Side-chain swaps in a minibinder against a phage ABA sandwich domain-containing protein

The binder covered a helix and a neighbouring strand on its target, a phage ABA sandwich domain-containing protein from Geobacteraceae. Its first helix lay against the target helix, and its first strand paired with the target strand through backbone hydrogen bonds. All structures, and all verdicts on whether binding rose, fell or held, came from computation rather than measurement.

Target sequence: MGIYTHKALDLLEKHQLDAAIAEKFLGWKLEDDPEKSSCKRWFDENGKPTKYGTGCGMKLFHPSEDLNIAFPEIIERLKESNLTITCTVACDIYTCGIYNDKQREMAHWYDETLGVAICKAALKLLIRKAKKESPQ

Starting binder: GKLNSEERKEFLRLIASALINLIKKFPNLVITLKFKVRKDETILKAKIRHAKDPSKKIKEFMKALRKENIEKFKEFIKEVEEEYS

Here is the predicted structure of the unmutated complex.
């Protein structure tokens, strides 16, 4: 499947969501690490190694569970689209809204954790962009 | 001032760390972070709602966000983390 449906997005487990963020949102690839063949490393969209991998002293990539990953890696990537990201915490409900420069909602998600809300909102934005670029 | 991409990522990480600790300390806190992200800078706004008596730490958190003062923000993070250690 090249593009997630909204229903499929809702059903993703956290590890699937993390991989989808890396692969689909960030354009990263998980490849064997040339220096540590028993471990895999995430390489960025330009083929350069990131600090993230599957072990061997590399940091695990789990933005759905760690805001210290979600904030720098996801929110910073949105800079190129002149978007506004709103994160709200209220009584164990976490929301992430992504709005364009005309304050129109482009994506919105809520969850029991803010990391999941951010990840799913970012993927929903991709789904929306893919639909608008389709001729049909 | 003006931050490059790596400095913005670190600032965003520090904000995440502070938010995690604030949620732990103030479980009934309603907080909204608004990120307006541009190539040359990140503009942050924070609104606190339903806080009946916001602590000095929350006021300092908001002040540091508004000034984008990384060194002052690192000091704030240390103080919040020590309170929870």
């Amino acid at each position: 499947m090249g593009i997630y449906t909204h229903k499929a997005l809702d059903l993703l487990e956290k590890h699937q969501l993390d991989a989808a963020i890396a692969e689909k949102f960030l354009g990263w690839k998980l490849e064997d690490d040339p220096e540590k063949s028993s471990c895999k490393r995430w390489f960025d969209e330009n083929g350069k190694p990131t600090k993230y991998g599957t072990g061997c002293g590399m940091k695990l990539f789990h933005p759905s569970e760690d805001l210290n990953i979600a904030f720098p890696e996801i929110i910073e990537r949105l800079k190129e689209s002149n978007l506004t990201i709103t994160c709200t915490v209220a009584c164990d409900i976490y929301t992430c809204g992504i709005y364009n420069d005309k304050q129109r909602e482009m994506a919105h998600w809520y969850d029991e954790t803010l990391g999941v809300a951010i990840c799913k909102a970012a993927l929903k934005l991709l789904i929306r962009k893919a639909k608008k670029e389709s001729p049909q | 001032g003006k931050l490059n991409s790596e400095e913005r990522k670190e600032f965003l990480r520090l904000i995440a760390s502070a938010l995690i600790n604030l949620i732990k300390k103030f479980p009934n806190l309603v907080i909204t972070l608004k990120f307006k992200v541009r190539k040359d800078e990140t503009i942050l706004k924070a609104k606190i709602r339903h806080a009946k008596d916001p602590s000095k730490k929350i006021k300092e958190f908001m002040k540091a966000l508004r000034k984008e003062n990384i060194e002052k923000f690192k000091e704030f993070i240390k103080e919040v983390e020590e309170e929870y250690s």

Every swap was made in the binder, and each step was built on and compared with the running best, initially the starting design.

Step 1. T32L and F35I altered the first strand, where T32 hydrogen-bonded to target T88 and F35 lay against target F71, I75 and I85. The pair was predicted to be tolerated and was not kept. L32 traded the hydrogen bond for contact with target T86, while I35 retained the phenylalanine's partners, suggesting that this nonpolar patch did not require a ring.

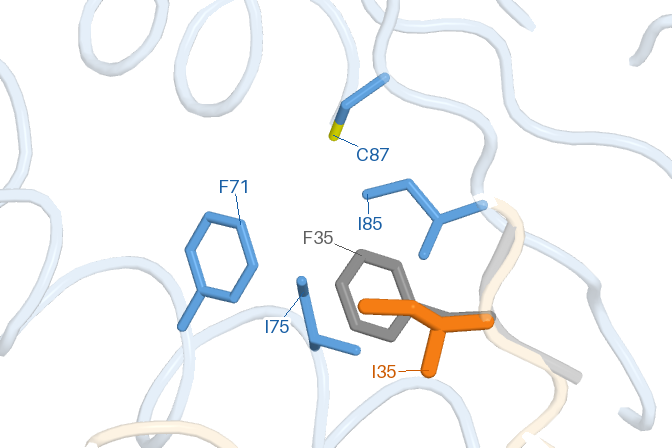
F35I beside target F71, I75 and I85, with the old side chain gray, the new one orange and target residues blue. The close-ups each come from a single predicted structure, whose polar contacts are dashed; some don't hold up in repeat predictions, and the text doesn't count them.

Step 2. L12F changed a helix residue resting on target F71, P72, I75 and E76, and R49K one that grazed target T88. Predicted affinity held level, so the running best stayed. F12 reached the same partners as leucine, apparently finding room but no extra benefit, and K49 made no lasting contact.

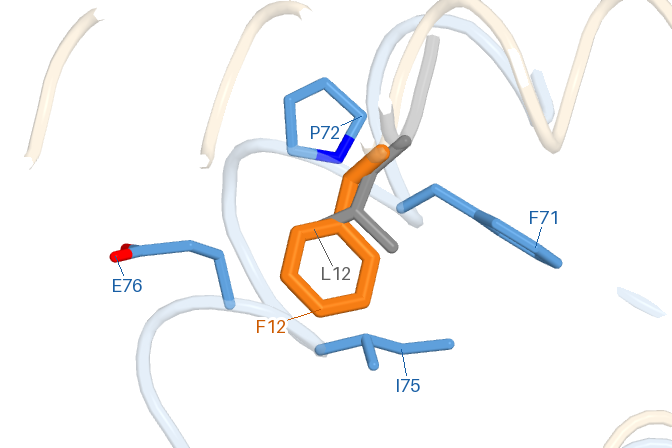
L12F with target F71, P72, I75 and E76.

Step 3. I31M and K34H replaced strand residues that touched target V89 and T84, respectively. The modelled interface was no better or worse, and neither was retained. M31 lost the side-chain contact but kept its backbone bond to V89, and H34 hydrogen-bonded to target T86. Strand pairing probably mattered more than these side chains.

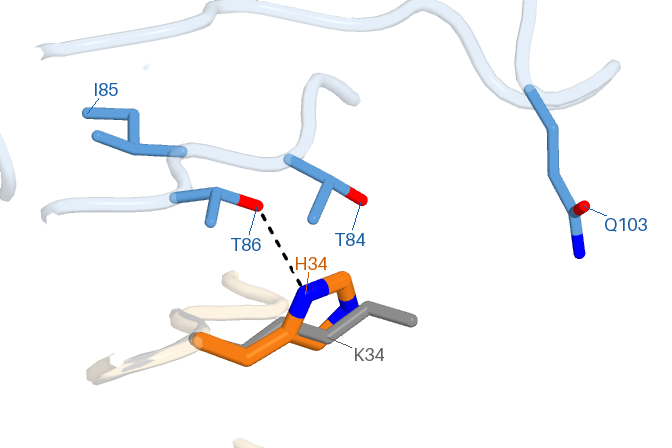
K34H near target T84, I85 and T86.

Step 4. R8T removed a helix arginine that formed a salt bridge with target E76 but also sat near the positive target K79. K39P changed a loop residue brushing K79. There was no predicted gain or loss, and both were left behind. T8 still touched E76, and P39 still brushed K79. Losing an attraction and a repulsion together may have evened out.

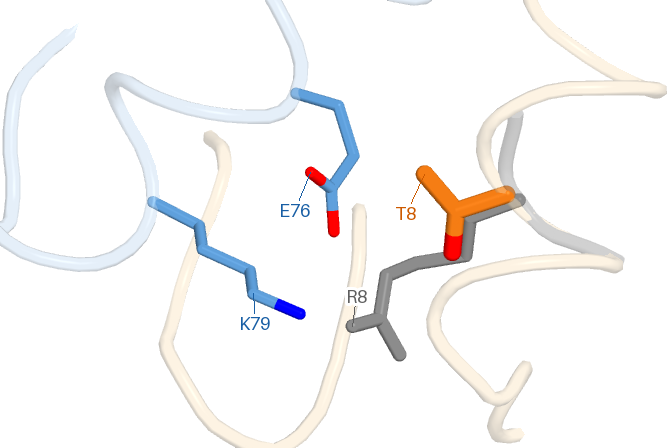
R8T with target E76 and K79.

Step 5. I15V shortened a helix side chain lying on target F71, and M62K changed a third-strand residue with no stable target contact. Predicted affinity was higher, and this became the running best. V15 still met F71, while K62 stayed off the target. The contacts did not explain the gain or show which swap supplied it.

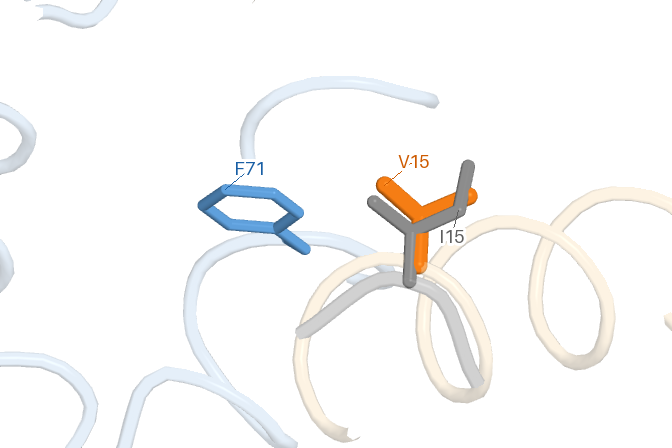
I15V next to target F71.

Step 6. L12Q and F35E put polar groups in place of two residues that both leaned on target F71 and I75. The result was a large predicted loss, and the pair was discarded. No reliable binding pose emerged. Since nonpolar replacements had been tolerated at both positions, the likely cost was burying an amide and a charge against a water-repelling surface, though their shares were unknown.

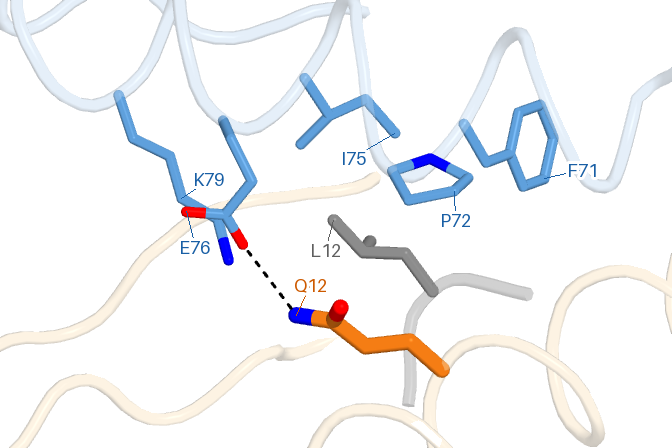
L12Q with target F71, P72, I75 and E76.

Step 7. A16H enlarged a helix alanine tucked against target L67 and F71, while R38W replaced a strand arginine that only skimmed target K79 and N82. The modelled interface deteriorated sharply, so both were dropped. The binder could not be placed with confidence. Histidine may have been too big for the space between the helices, although tryptophan could also have contributed.

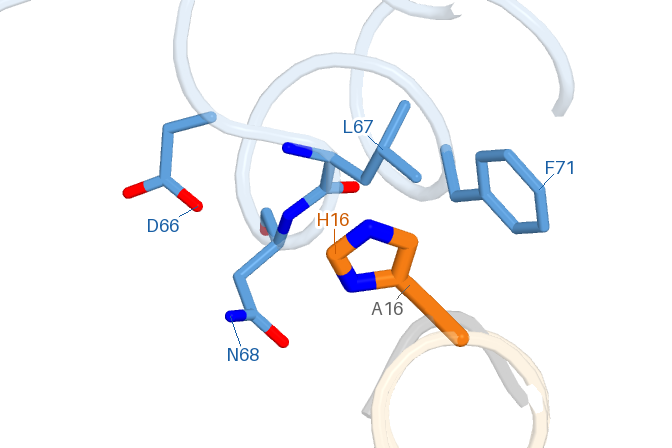
A16H laid onto the earlier design's pose, near target L67, N68 and F71.

Step 8. A16M changed the same alanine, together with L19I at a helix leucine touching target F71. This was predicted to be severely damaging and was rejected. Again there was no dependable pose. Methionine is nonpolar and flexible, so crowding seemed a better shared explanation at position 16 than polarity, but the branching of I19 could not be excluded.

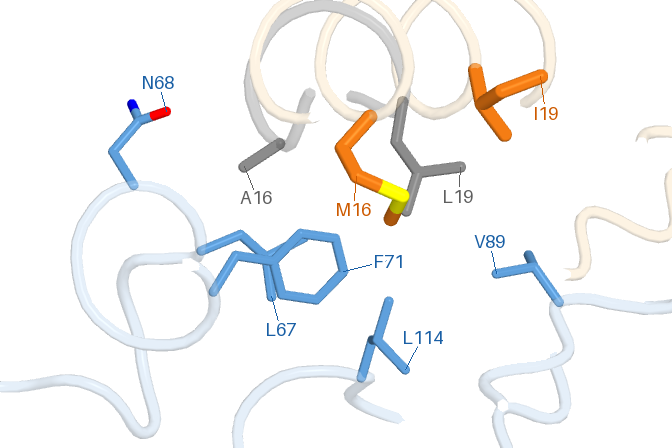
A16M and L19I with target L67, N68, F71 and V89.

Step 9. R8T again removed the arginine between target E76 and K79, now alongside K59L at a third-strand position that did not engage the target. A large predicted gain made this the running best. T8 touched E76, and L59 made no steady contact. Elsewhere, binder A16 and S17 picked up target N68 and binder R38 gained a backbone bond to target E80, while some contacts went, including binder T32's bond to target T88. The binder seemed to have settled differently. As R8T had been in a neutral pair earlier, L59 may have helped through the binder's own fold, but neither swap was tested alone.

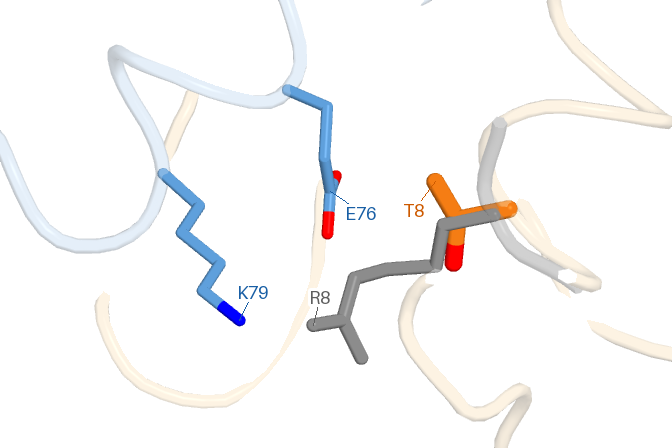
R8T beside target E76 and K79.

Step 10. I31F changed a residue whose backbone paired with target V89, and R38F removed an arginine now hydrogen-bonded to target N82 and the L83 backbone. Predicted affinity was about the same, leaving the running best in place. F31 added side-chain contact with V89, whereas F38 kept only the backbone bond to target E80. The arginine's extra bonds appeared dispensable, unless F31 compensated.

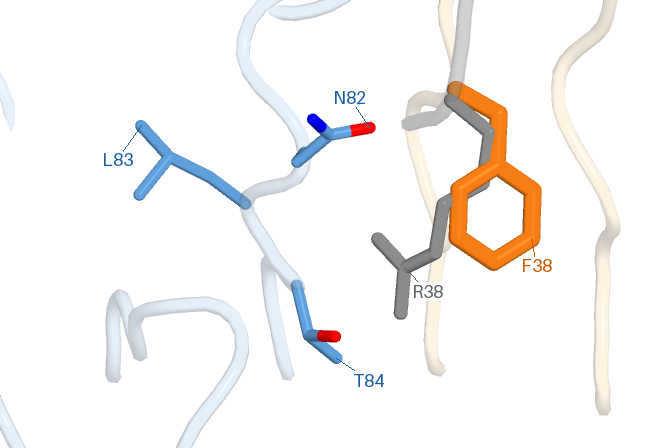
R38F with target N82, L83 and T84.

Step 11. V15F enlarged the valine on target F71, and R38S shortened the arginine reaching target N82 and L83. The pair gave a predicted loss and was set aside. F15 still touched F71, while S38 bonded through its backbone to target K79 instead of E80. Either a bulky ring at 15 or a shifted strand end could have been responsible.

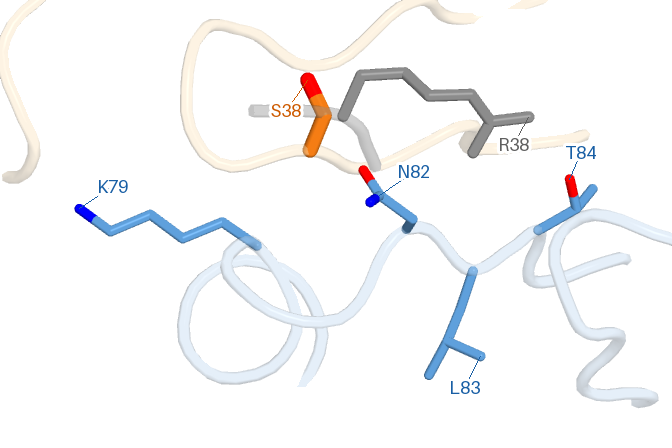
R38S near target K79, N82 and L83.

Step 12. S5W replaced a helix serine hydrogen-bonded to target E76, and L33F a strand leucine touching target F71. The swaps were predicted to be tolerated but were not adopted. W5 had no persistent target contact, and F33 lost F71 while keeping its backbone bond to target C87. Neither original side-chain contact looked essential.

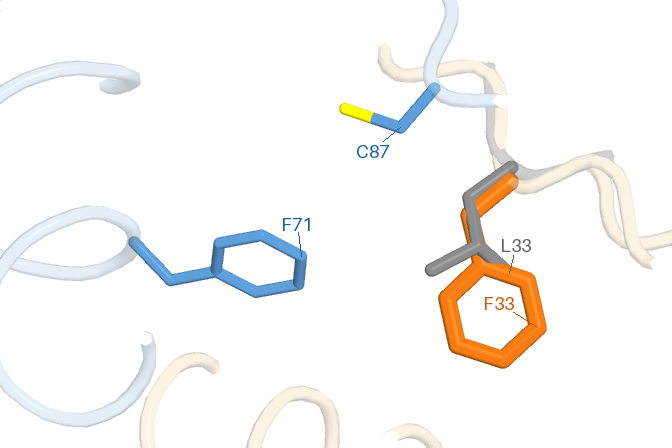
L33F with target F71 and C87.

Step 13. I23L changed a helix residue resting on target V89, and L33F again replaced the leucine on target F71. The modelled interface held steady, as did the running best. L23 maintained contact with V89, as expected of a similarly sized nonpolar residue, and F33 once more kept only its backbone bond to target C87.

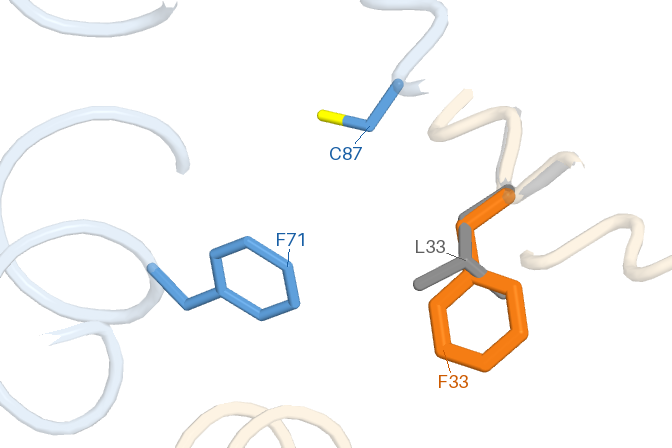
L33F beside target F71 and C87.

Step 14. R49Y and K62N altered second- and third-strand residues without regular target contacts. Predicted affinity was essentially unchanged, and neither was carried forward. Both new side chains also stayed off the target, which probably explained the indifference. Position 62 did not appear to need lysine specifically.

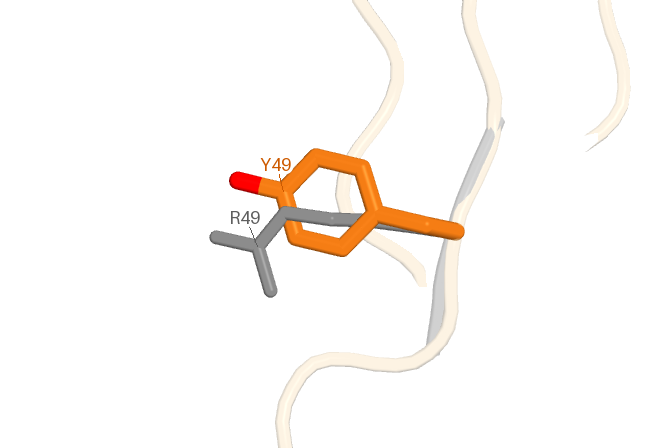
R49Y, with no target residue close enough to be drawn.

Step 15. A16T changed the alanine against target L67, N68 and F71, while V37I lengthened a strand residue touching target K79. The modelled interface deteriorated, and the pair was dropped. I37 additionally reached target L78 and I85, but binder T16, L12 and V15 all lost F71. Threonine may have wedged the helices apart, consistent with the other enlargements at 16, though none was tested singly.

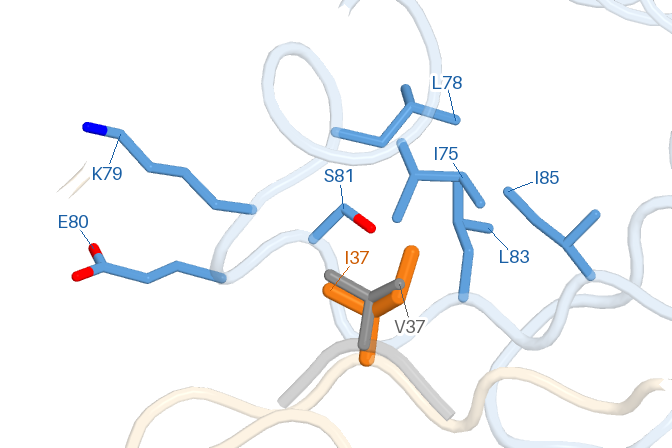
V37I among target I75, L78, K79 and I85.

Step 16. S5T changed the serine bonded to target E76, and K39Y a loop lysine just brushing target E80. The predicted effect was neutral, so the running best stood. T5 hydrogen-bonded to target K79 instead, and Y39 hardly met E80. Both positions seemed too peripheral to matter much.

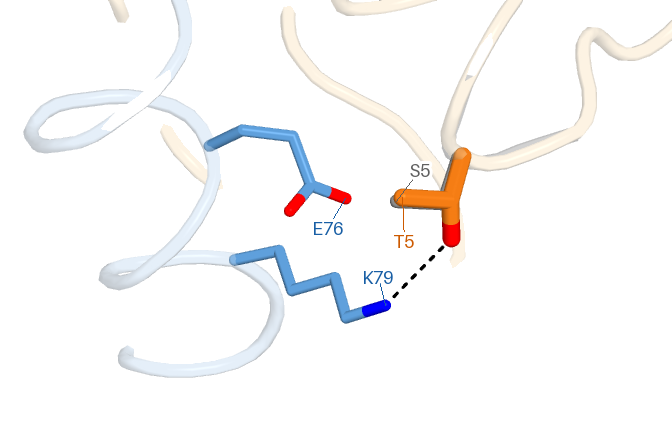
S5T with target E76 and K79.

Step 17. I20L replaced a helix residue lying on target L67, and E79D shortened a second-helix residue with no steady target partner. These were predicted to be tolerated and were not kept. L20 still covered L67 and binder D79 remained uninvolved, so conserved chemistry probably sufficed.

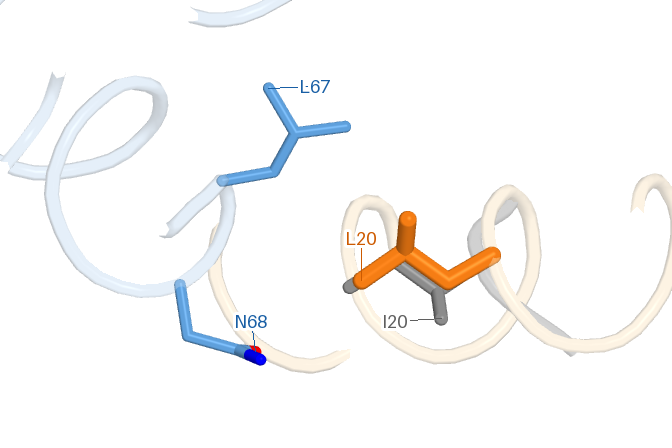
I20L near target L67 and N68.

Step 18. R13E reversed the charge of a helix residue touching target P72 and close to the positive target K51, while R38Y replaced the arginine bonded to target N82 and L83. Predicted affinity stayed level, and the running best remained. E13 formed a salt bridge with K51, and Y38 kept only its backbone bond to target E80. Water may have screened the new charge pair, or the changes offset each other.

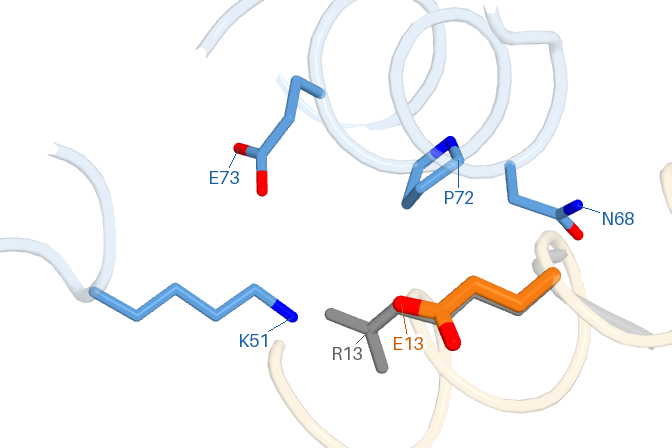
R13E with target K51, N68, P72 and E73.

The best design overall came from step 9. It carried R8T, I15V, K59L and M62K, and its predicted affinity was much higher than the start's.

Final binder: GKLNSEETKEFLRLVASALINLIKKFPNLVITLKFKVRKDETILKAKIRHAKDPSKKILEFKKALRKENIEKFKEFIKEVEEEYS

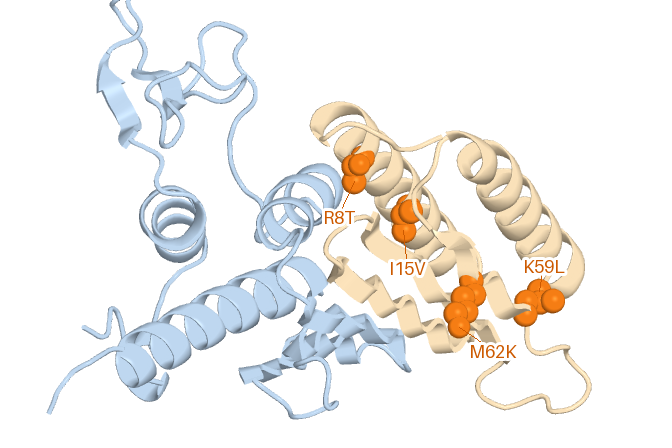
The final complex, with the target pale blue, the binder pale orange and side chains differing from the start as orange spheres.

The predictions favored a nonpolar binder face around target F71, I75 and L67. That meant leucine or phenylalanine at binder position 12, phenylalanine or isoleucine at 35, a compact valine at 15, alanine at 16, the original leucine at 19, and leucine or isoleucine at 20 and at 23, which reached target V89. They also favored keeping the backbones of binder residues 31, 33, 35 and 37 paired with the target strand, where several side chains could vary. Threonine at 8 and leucine at 59 were favored as a pair, while rim salt bridges showed no clear predicted benefit. Although swaps were only tested in pairs, the predictions argued against polar or charged groups at 12 and 35, anything larger than alanine at 16, and a ring at 15 combined with serine at 38.